Side-chain changes in a nanobody designed against a Saccharothrix helix-turn-helix protein

The target is a helix-turn-helix domain-containing protein from Saccharothrix, and the sequence used may be one domain of it.

Target sequence: MYHANDNRSPLWAYIEENLAELGLVPAQLADALGIHRSRFTDWKRGKSMSVETARAMAKFLGKPILDILVVSGVLTAEEANPSGTPRALYEYSDSALVFEVNRRLHARRQAGAGEPPSDGEPEVTR

Starting nanobody (VHH): DVQLQASGGGSVQAGGSLRLSCVASQNIPSDYIRGWYRQVPGSQRERVALIWGGNTRYAGSVEGRFTISRDNAKNSIYLQMNNLKPEDSAVYYCRALWGGSYWGQGTQVTVSS

Here is the predicted structure of the unmutated complex.
Amino acid sequence: MYHANDNRSPLWAYIEENLAELGLVPAQLADALGIHRSRFTDWKRGKSMSVETARAMAKFLGKPILDILVVSGVLTAEEANPSGTPRALYEYSDSALVFEVNRRLHARRQAGAGEPPSDGEPEVTR
Amino acid sequence: DVQLQASGGGSVQAGGSLRLSCVASQNIPSDYIRGWYRQVPGSQRERVALIWGGNTRYAGSVEGRFTISRDNAKNSIYLQMNNLKPEDSAVYYCRALWGGSYWGQGTQVTVSS
Repeated sequence: MYHANDNRSPLWAYIEENLAELGLVPAQLADALGIHRSRFTDWKRGKSMSVETARAMAKFLGKPILDILVVSGVLTAEEANPSGTPRALYEYSDSALVFEVNRRLHARRQAGAGEPPSDGEPEVTR
Repeated sequence: DVQLQASGGGSVQAGGSLRLSCVASQNIPSDYIRGWYRQVPGSQRERVALIWGGNTRYAGSVEGRFTISRDNAKNSIYLQMNNLKPEDSAVYYCRALWGGSYWGQGTQVTVSS
């Protein structure tokens, strides 16, 4: 969650934070996705992306596709949250539920094997 | 989930060479990012080299001296380190992205002047 003085769209903030963690720059993402940099302007404004683009981005950033679909606005957080409103999950199939559960389990193991995915103990986040 | 095992660290004199290996417990498709990082005590972990698909990226301080490579049949990546300098001394970690971020245990590299 950003504070009020973060002017970036949620999508663009997510992208920048993940690239910074990897030590990569947006140009490398554009190259990996096979897209023109003008698409970043759309994402900075919070426009969504195709599922195909979300899949490629998830692959490149090493993130579950559901995270990308939520932050890009293709899905709501409730639709992607297996512990949340069942109505959203019923719309996306049992396969989507299994996918999200696996994403969460991997995130827990990653927090134990590397840096935590969010409010981990490291206070320094600059 | 995937487990990574790094090996190949050791002590060498400046100008020498070492080859690091990192084996994964599962096949990781080649288009997922894998790489090497290093850390000196008291400093942040620093990116050394990344590989994904046909692409590589290196930290400026190691470009031309280090080469990352991949052998998919052995579920492994490697870091060939040539012309080592004392400033390359660090604990080296491998990393793989696979629906999350996975790290190997470190392997110590010590370069004597």

The site comprises helical and loop residues around target positions 20–31 and 55–64. At the start, binder Y32 in CDR1 packs against target K59, while binder I33 (CDR1) and W52 (CDR2) meet target F60. In CDR3, R95 forms a salt bridge with target E21, and L97 rests on target L22 and G62. Numbering is sequential along each chain, without an antibody scheme.

All structures and binding effects here are computed, and none is measured. Each variant is made from, and compared with, the baseline, meaning the best design so far.

Variant 1. Y32L replaces the CDR1 tyrosine that lies against target K59. The variant is far inferior by the score, and no reliable pose is predicted. The contacts do not explain so large an effect, and this change alone does not show that tyrosine is required.

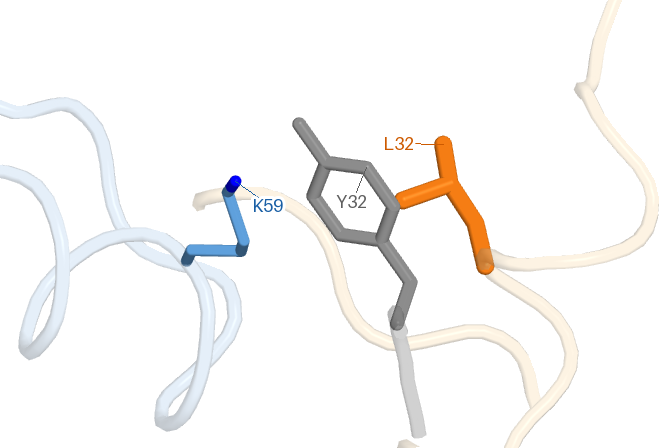
Y32L overlaid on the earlier pose near target K59, with the old side chain gray, the new one orange and target residues blue. Here and below, any dashes link polar atoms that lie close in one sampled model; the description keeps to bonds found in a majority of the models.

Variant 2. G100N adds an amide side chain to a CDR3 position that only grazes target G62. By the score it is superior, and it becomes the baseline. N100 merely brushes target G62, K63 and P64, but contacts appear elsewhere. Binder framework residue R47 hydrogen-bonds to the backbone of target L22, binder L97 reaches target L61, and binder S101 makes a backbone hydrogen bond with target G62. The benefit is probably indirect, perhaps from a less flexible loop.

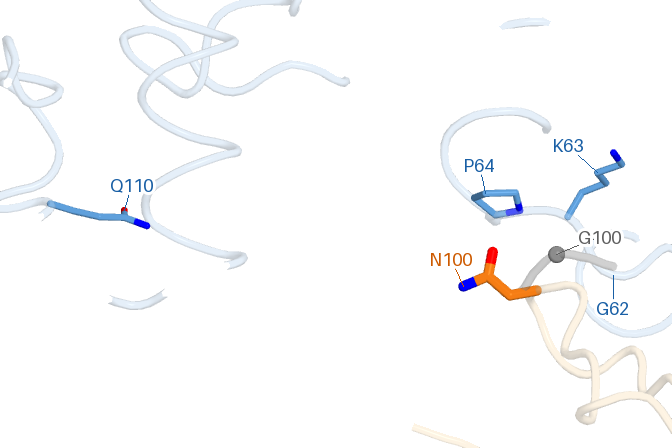
G100N with target G62, K63 and P64.

Variant 3. Y32G removes the CDR1 ring that contacts target K59, and R57K exchanges the CDR2 arginine that hydrogen-bonds to the backbone of target G23. The pair is superior by the score and is carried forward. G32 has no stable contact, while K57 keeps the hydrogen bond and also packs against target G23. Binder G99 gains backbone hydrogen bonds with target A58 and K59. Removing the ring may let CDR3 approach this helix, although neither change can be credited separately.

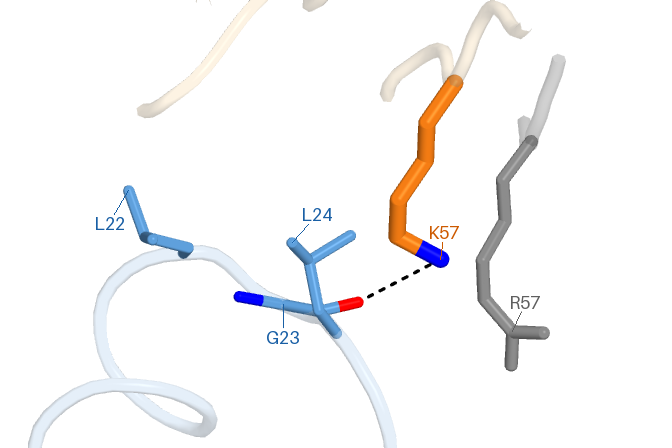
R57K with target L22, G23 and L24.

Variant 4. W98F shrinks the CDR3 aromatic residue that packs against target K59. The result is inferior by the score. F98 makes only glancing contact with target K59 and G62, and all three backbone hydrogen bonds from binder G99 and S101 disappear. The larger indole probably covers the lysine's aliphatic stem better and holds the loop in register.

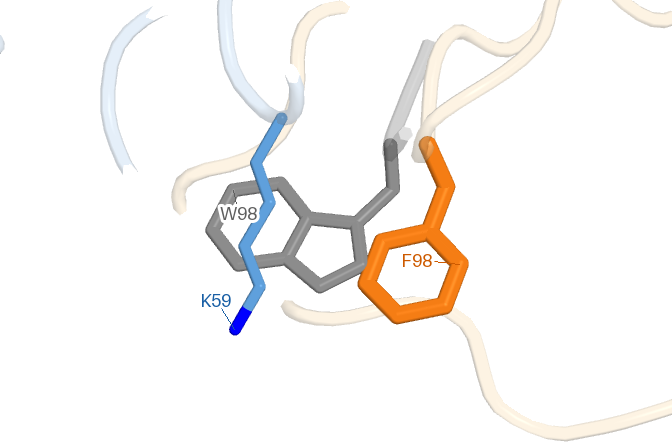
W98F beside target K59.

Variant 5. G54D places an acid at a CDR2 position with no lasting target contact. The score is essentially unchanged, so the baseline stays. D54 also makes no stable contact, which suggests that its charge lies outside the interface.

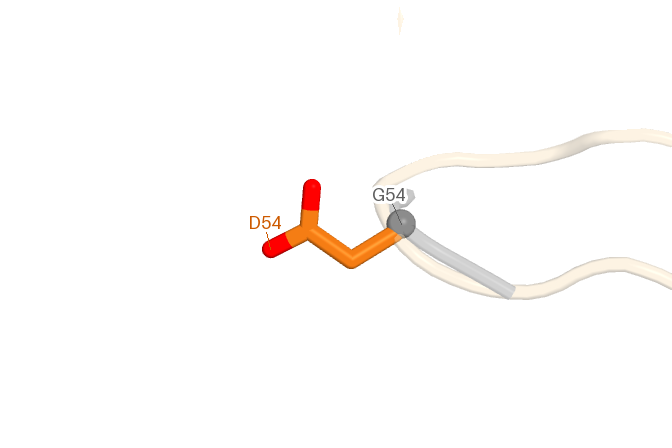
G54D, with no target residue near enough to be drawn.

Variant 6. L50I alters a CDR2 leucine that contacts target L22, and L97F enlarges the CDR3 leucine lying against target L22, L61 and G62. Together they are far inferior by the score, leaving no dependable pose. Both residues remain hydrophobic, so shape is the likelier problem. The ring may crowd its neighbours, or the beta branch may fit poorly.

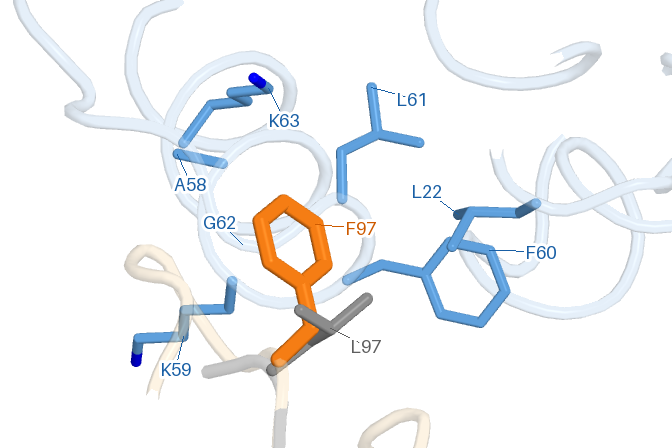
L97F overlaid on the earlier pose, with target L22 and A58 through K63.

Variant 7. W52T puts a small polar residue in place of the CDR2 tryptophan, which in the baseline spans target L24 and F60. The score places this variant far below the baseline. Its binding mode is uncertain, plausibly because threonine cannot cover the two hydrophobic side chains.

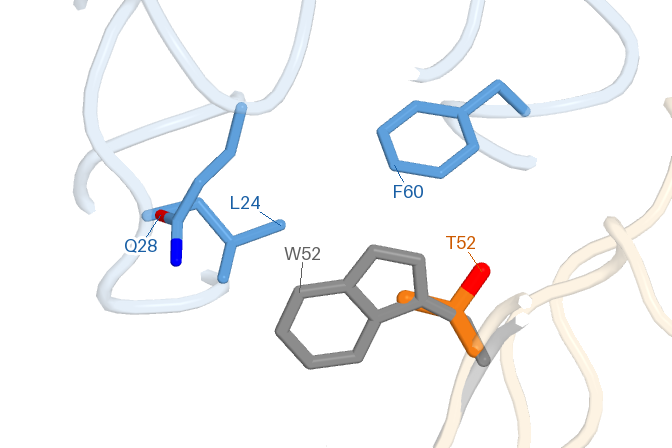
W52T overlaid on the earlier pose, with target L24, Q28 and F60.

Variant 8. W52M substitutes a flexible hydrophobic chain for the ring over target L24 and F60. N100Y enlarges the CDR3 residue that skims target G62 and K63. This combination is far inferior by the score and yields no reliable pose. Loss of the broad indole would be consistent with variant 7, but the tyrosine may also contribute.

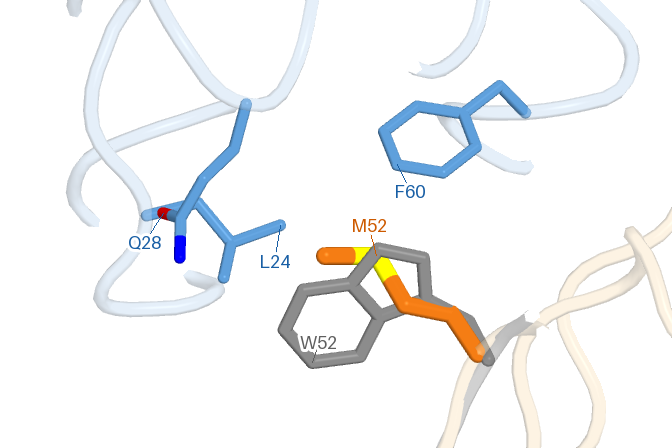
W52M overlaid on the earlier pose, with target L24, Q28 and F60.

Variant 9. L97N makes the CDR3 contact with target L22, L61 and G62 polar, while N100G restores glycine beside target G62 and K63. By the score, the design is far inferior, and it cannot be placed confidently on the target. An amide would pay a desolvation cost against the leucines. The reversion may also undo the gain of variant 2, and the two effects are not separated.

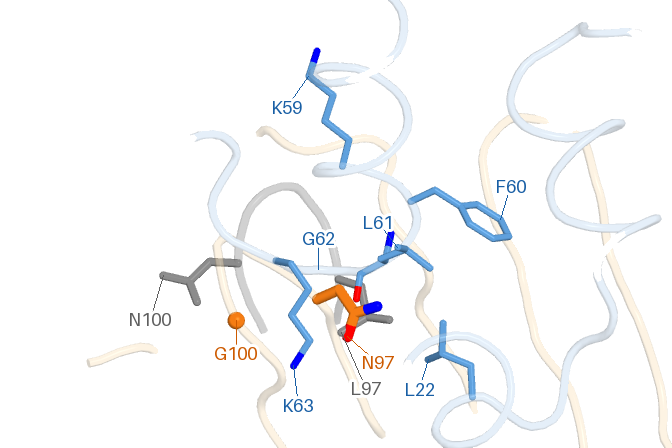
L97N and N100G with target L22 and K59 through K63.

Variant 10. I33L moves the branch point of the CDR1 side chain that meets target F60. It proves inferior by the score. L33 still packs against that ring, but binder G99 loses its backbone hydrogen bond with target A58. Isoleucine's shape may help seat the adjacent CDR3.

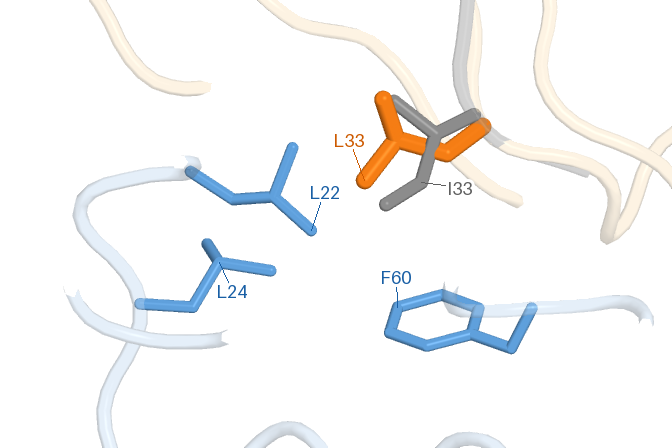
I33L with target L22, L24 and F60.

Variant 11. I33M offers a longer, unbranched chain at the same contact with target F60. Here the outcome is far inferior by the score. The pose shifts, M33 packs against target L22 instead, and binder G99 loses both backbone hydrogen bonds. As with leucine, hydrophobicity without the beta branch appears insufficient.

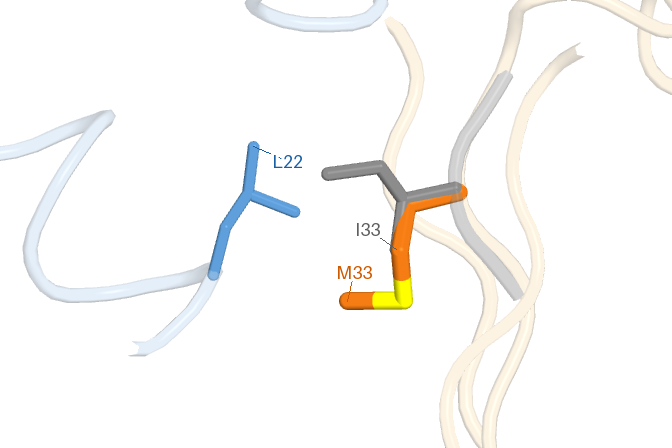
I33M near target L22, with the old binder overlaid on the new pose.

Variant 12. G99Y adds an aromatic side chain to the CDR3 glycine whose backbone bonds with target A58 and K59. The variant is superior by the score and becomes the baseline. Y99 keeps only the hydrogen bond to target A58, but packs against target R55, A58 and K59. A flat ring suits the methyl of alanine and the long stems of arginine and lysine, and this added packing probably outweighs the lost bond.

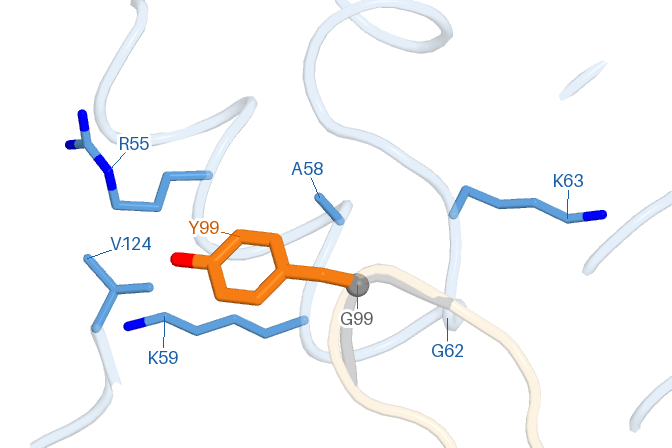
G99Y near target R55, A58 and K59, with the old binder overlaid on the new pose.

Variant 13. K57T shortens the CDR2 lysine that bonds to and packs against target G23. Y99I replaces the CDR3 ring on target R55, A58 and K59. The pair is far inferior by the score. In a shifted pose, T57 only grazes target L24, I99 packs against target K59 alone, and binder R47 loses a hydrogen bond to the backbone of target E21. Either shorter side chain may lack the necessary reach.

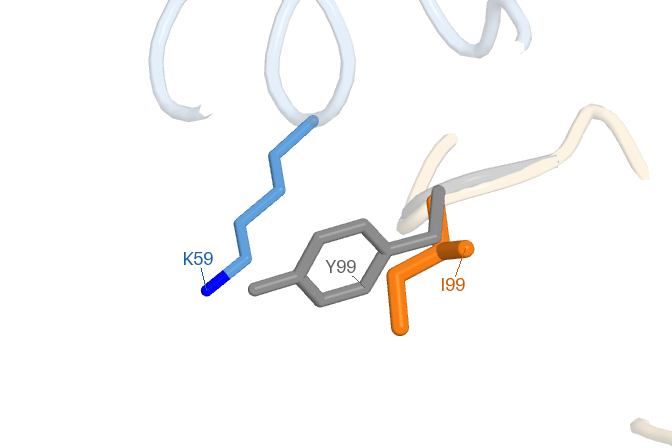
Y99I near target K59, with the old binder overlaid on the new pose.

Variant 14. Y99D introduces an acid where the tyrosine lies along target R55, A58 and K59. The design is far inferior by the score, with no trustworthy pose. Although two of these target residues are basic, charge pairing apparently cannot replace the ring's packing.

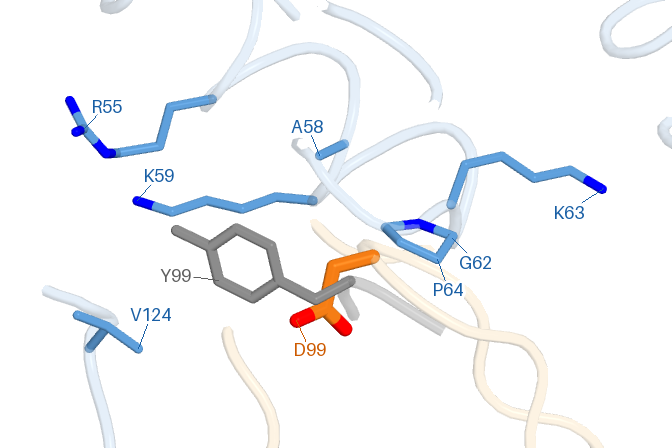
Y99D overlaid on the earlier pose, near target R55, A58 and K59.

Variant 15. L50S trims the CDR2 contact with target L22, and Y99R puts a cation in place of the ring on target R55, A58 and K59. Judged by the score, the variant is far inferior, and its placement is unresolved. Repulsion from the basic target residues is plausible, as is a gap left by serine, but neither is isolated.

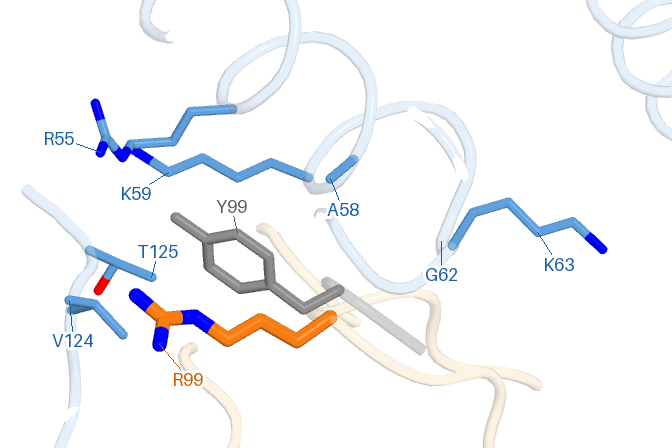
Y99R overlaid on the earlier pose, near target R55, A58 and K59.

Variant 16. Y99Q sets a neutral amide at the tyrosine's contact with target R55, A58 and K59. It is far inferior by the score. Q99 touches target A58, K59 and G62 through P64 only lightly, without the backbone hydrogen bond. Since glycine also does better here, a polar non-aromatic chain may disturb the backbone contact while supplying little packing.

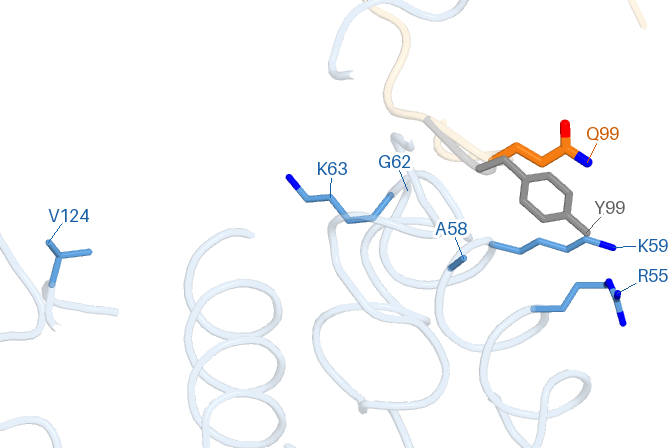
Q99 in place of Y99, near target R55, A58, K59, G62 and K63.

Variant 17. L50Q makes the CDR2 residue against target L22 polar. The score is comparable, and the baseline is retained. Q50 hydrogen-bonds to the backbone of target L22, while binder K57 stops packing against target G23. The new bond seems to offset the lost packing, so this position need not be hydrophobic.

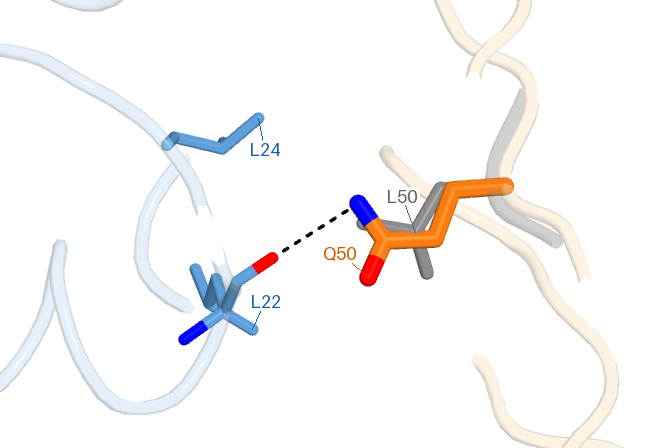
L50Q with target L22 and L24.

Variant 18. N100H places an imidazole where the CDR3 asparagine brushes target G62 and K63. By the score the two designs are about equal, and asparagine is kept. H100 packs against target P64, but this peripheral contact appears to add little.

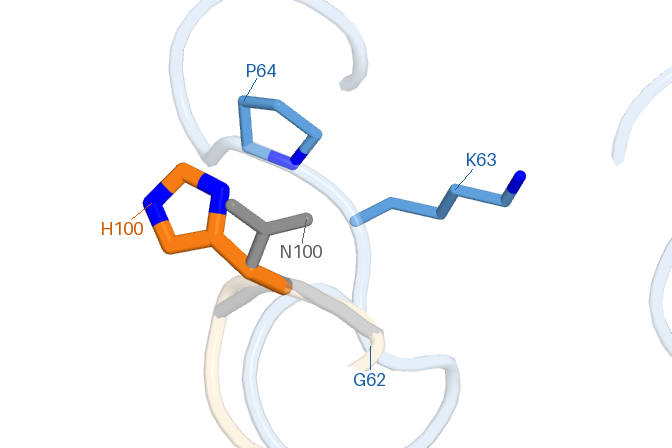
N100H with target G62, K63 and P64.

The best design is variant 12, which carries Y32G, R57K, G99Y and G100N. It is far superior to the starting nanobody by the score, and its interface is predicted with confidence.

Final sequence: DVQLQASGGGSVQAGGSLRLSCVASQNIPSDGIRGWYRQVPGSQRERVALIWGGNTKYAGSVEGRFTISRDNAKNSIYLQMNNLKPEDSAVYYCRALWYNSYWGQGTQVTVSS

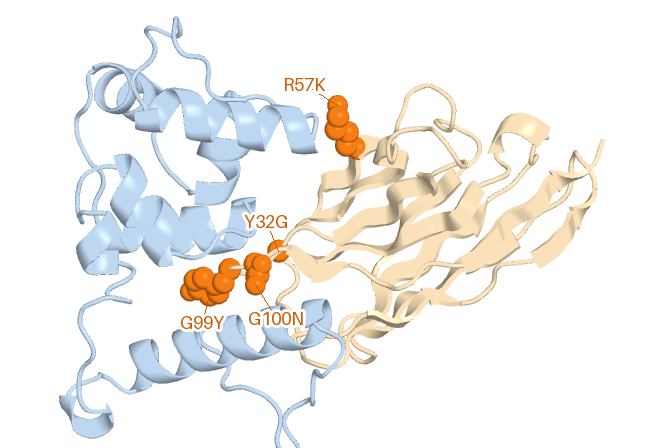
The final complex, with the target pale blue, the binder pale orange and side chains that differ from the start as orange spheres.

The predictions favor a binder that fits closely over the hydrophobic patch of target L22, L24, F60 and L61. This means beta-branched I33 and broad, aromatic W52, together with L97, although that leucine is changed only in paired variants. Along the target helix bearing R55, A58 and K59, they favor the large rings of binder W98 and Y99.

Polar contacts in the favored design mostly address the target backbone. Binder R47 bonds to target E21 and L22, K57 to G23, Y99 to A58 and S101 to G62, while binder R95 supplies the salt bridge to target E21. Binder position 50 accepts leucine or glutamine, 54 accepts glycine or aspartate, and 100 does well with asparagine or histidine. Glycine at 32 is favored in combination with K57.

The predictions argue against leucine at binder position 32, leucine or methionine at 33, smaller residues at 52 or 98, and aspartate or glutamine at 99. Even conservative changes merit caution where they could displace the CDR3 backbone from the target.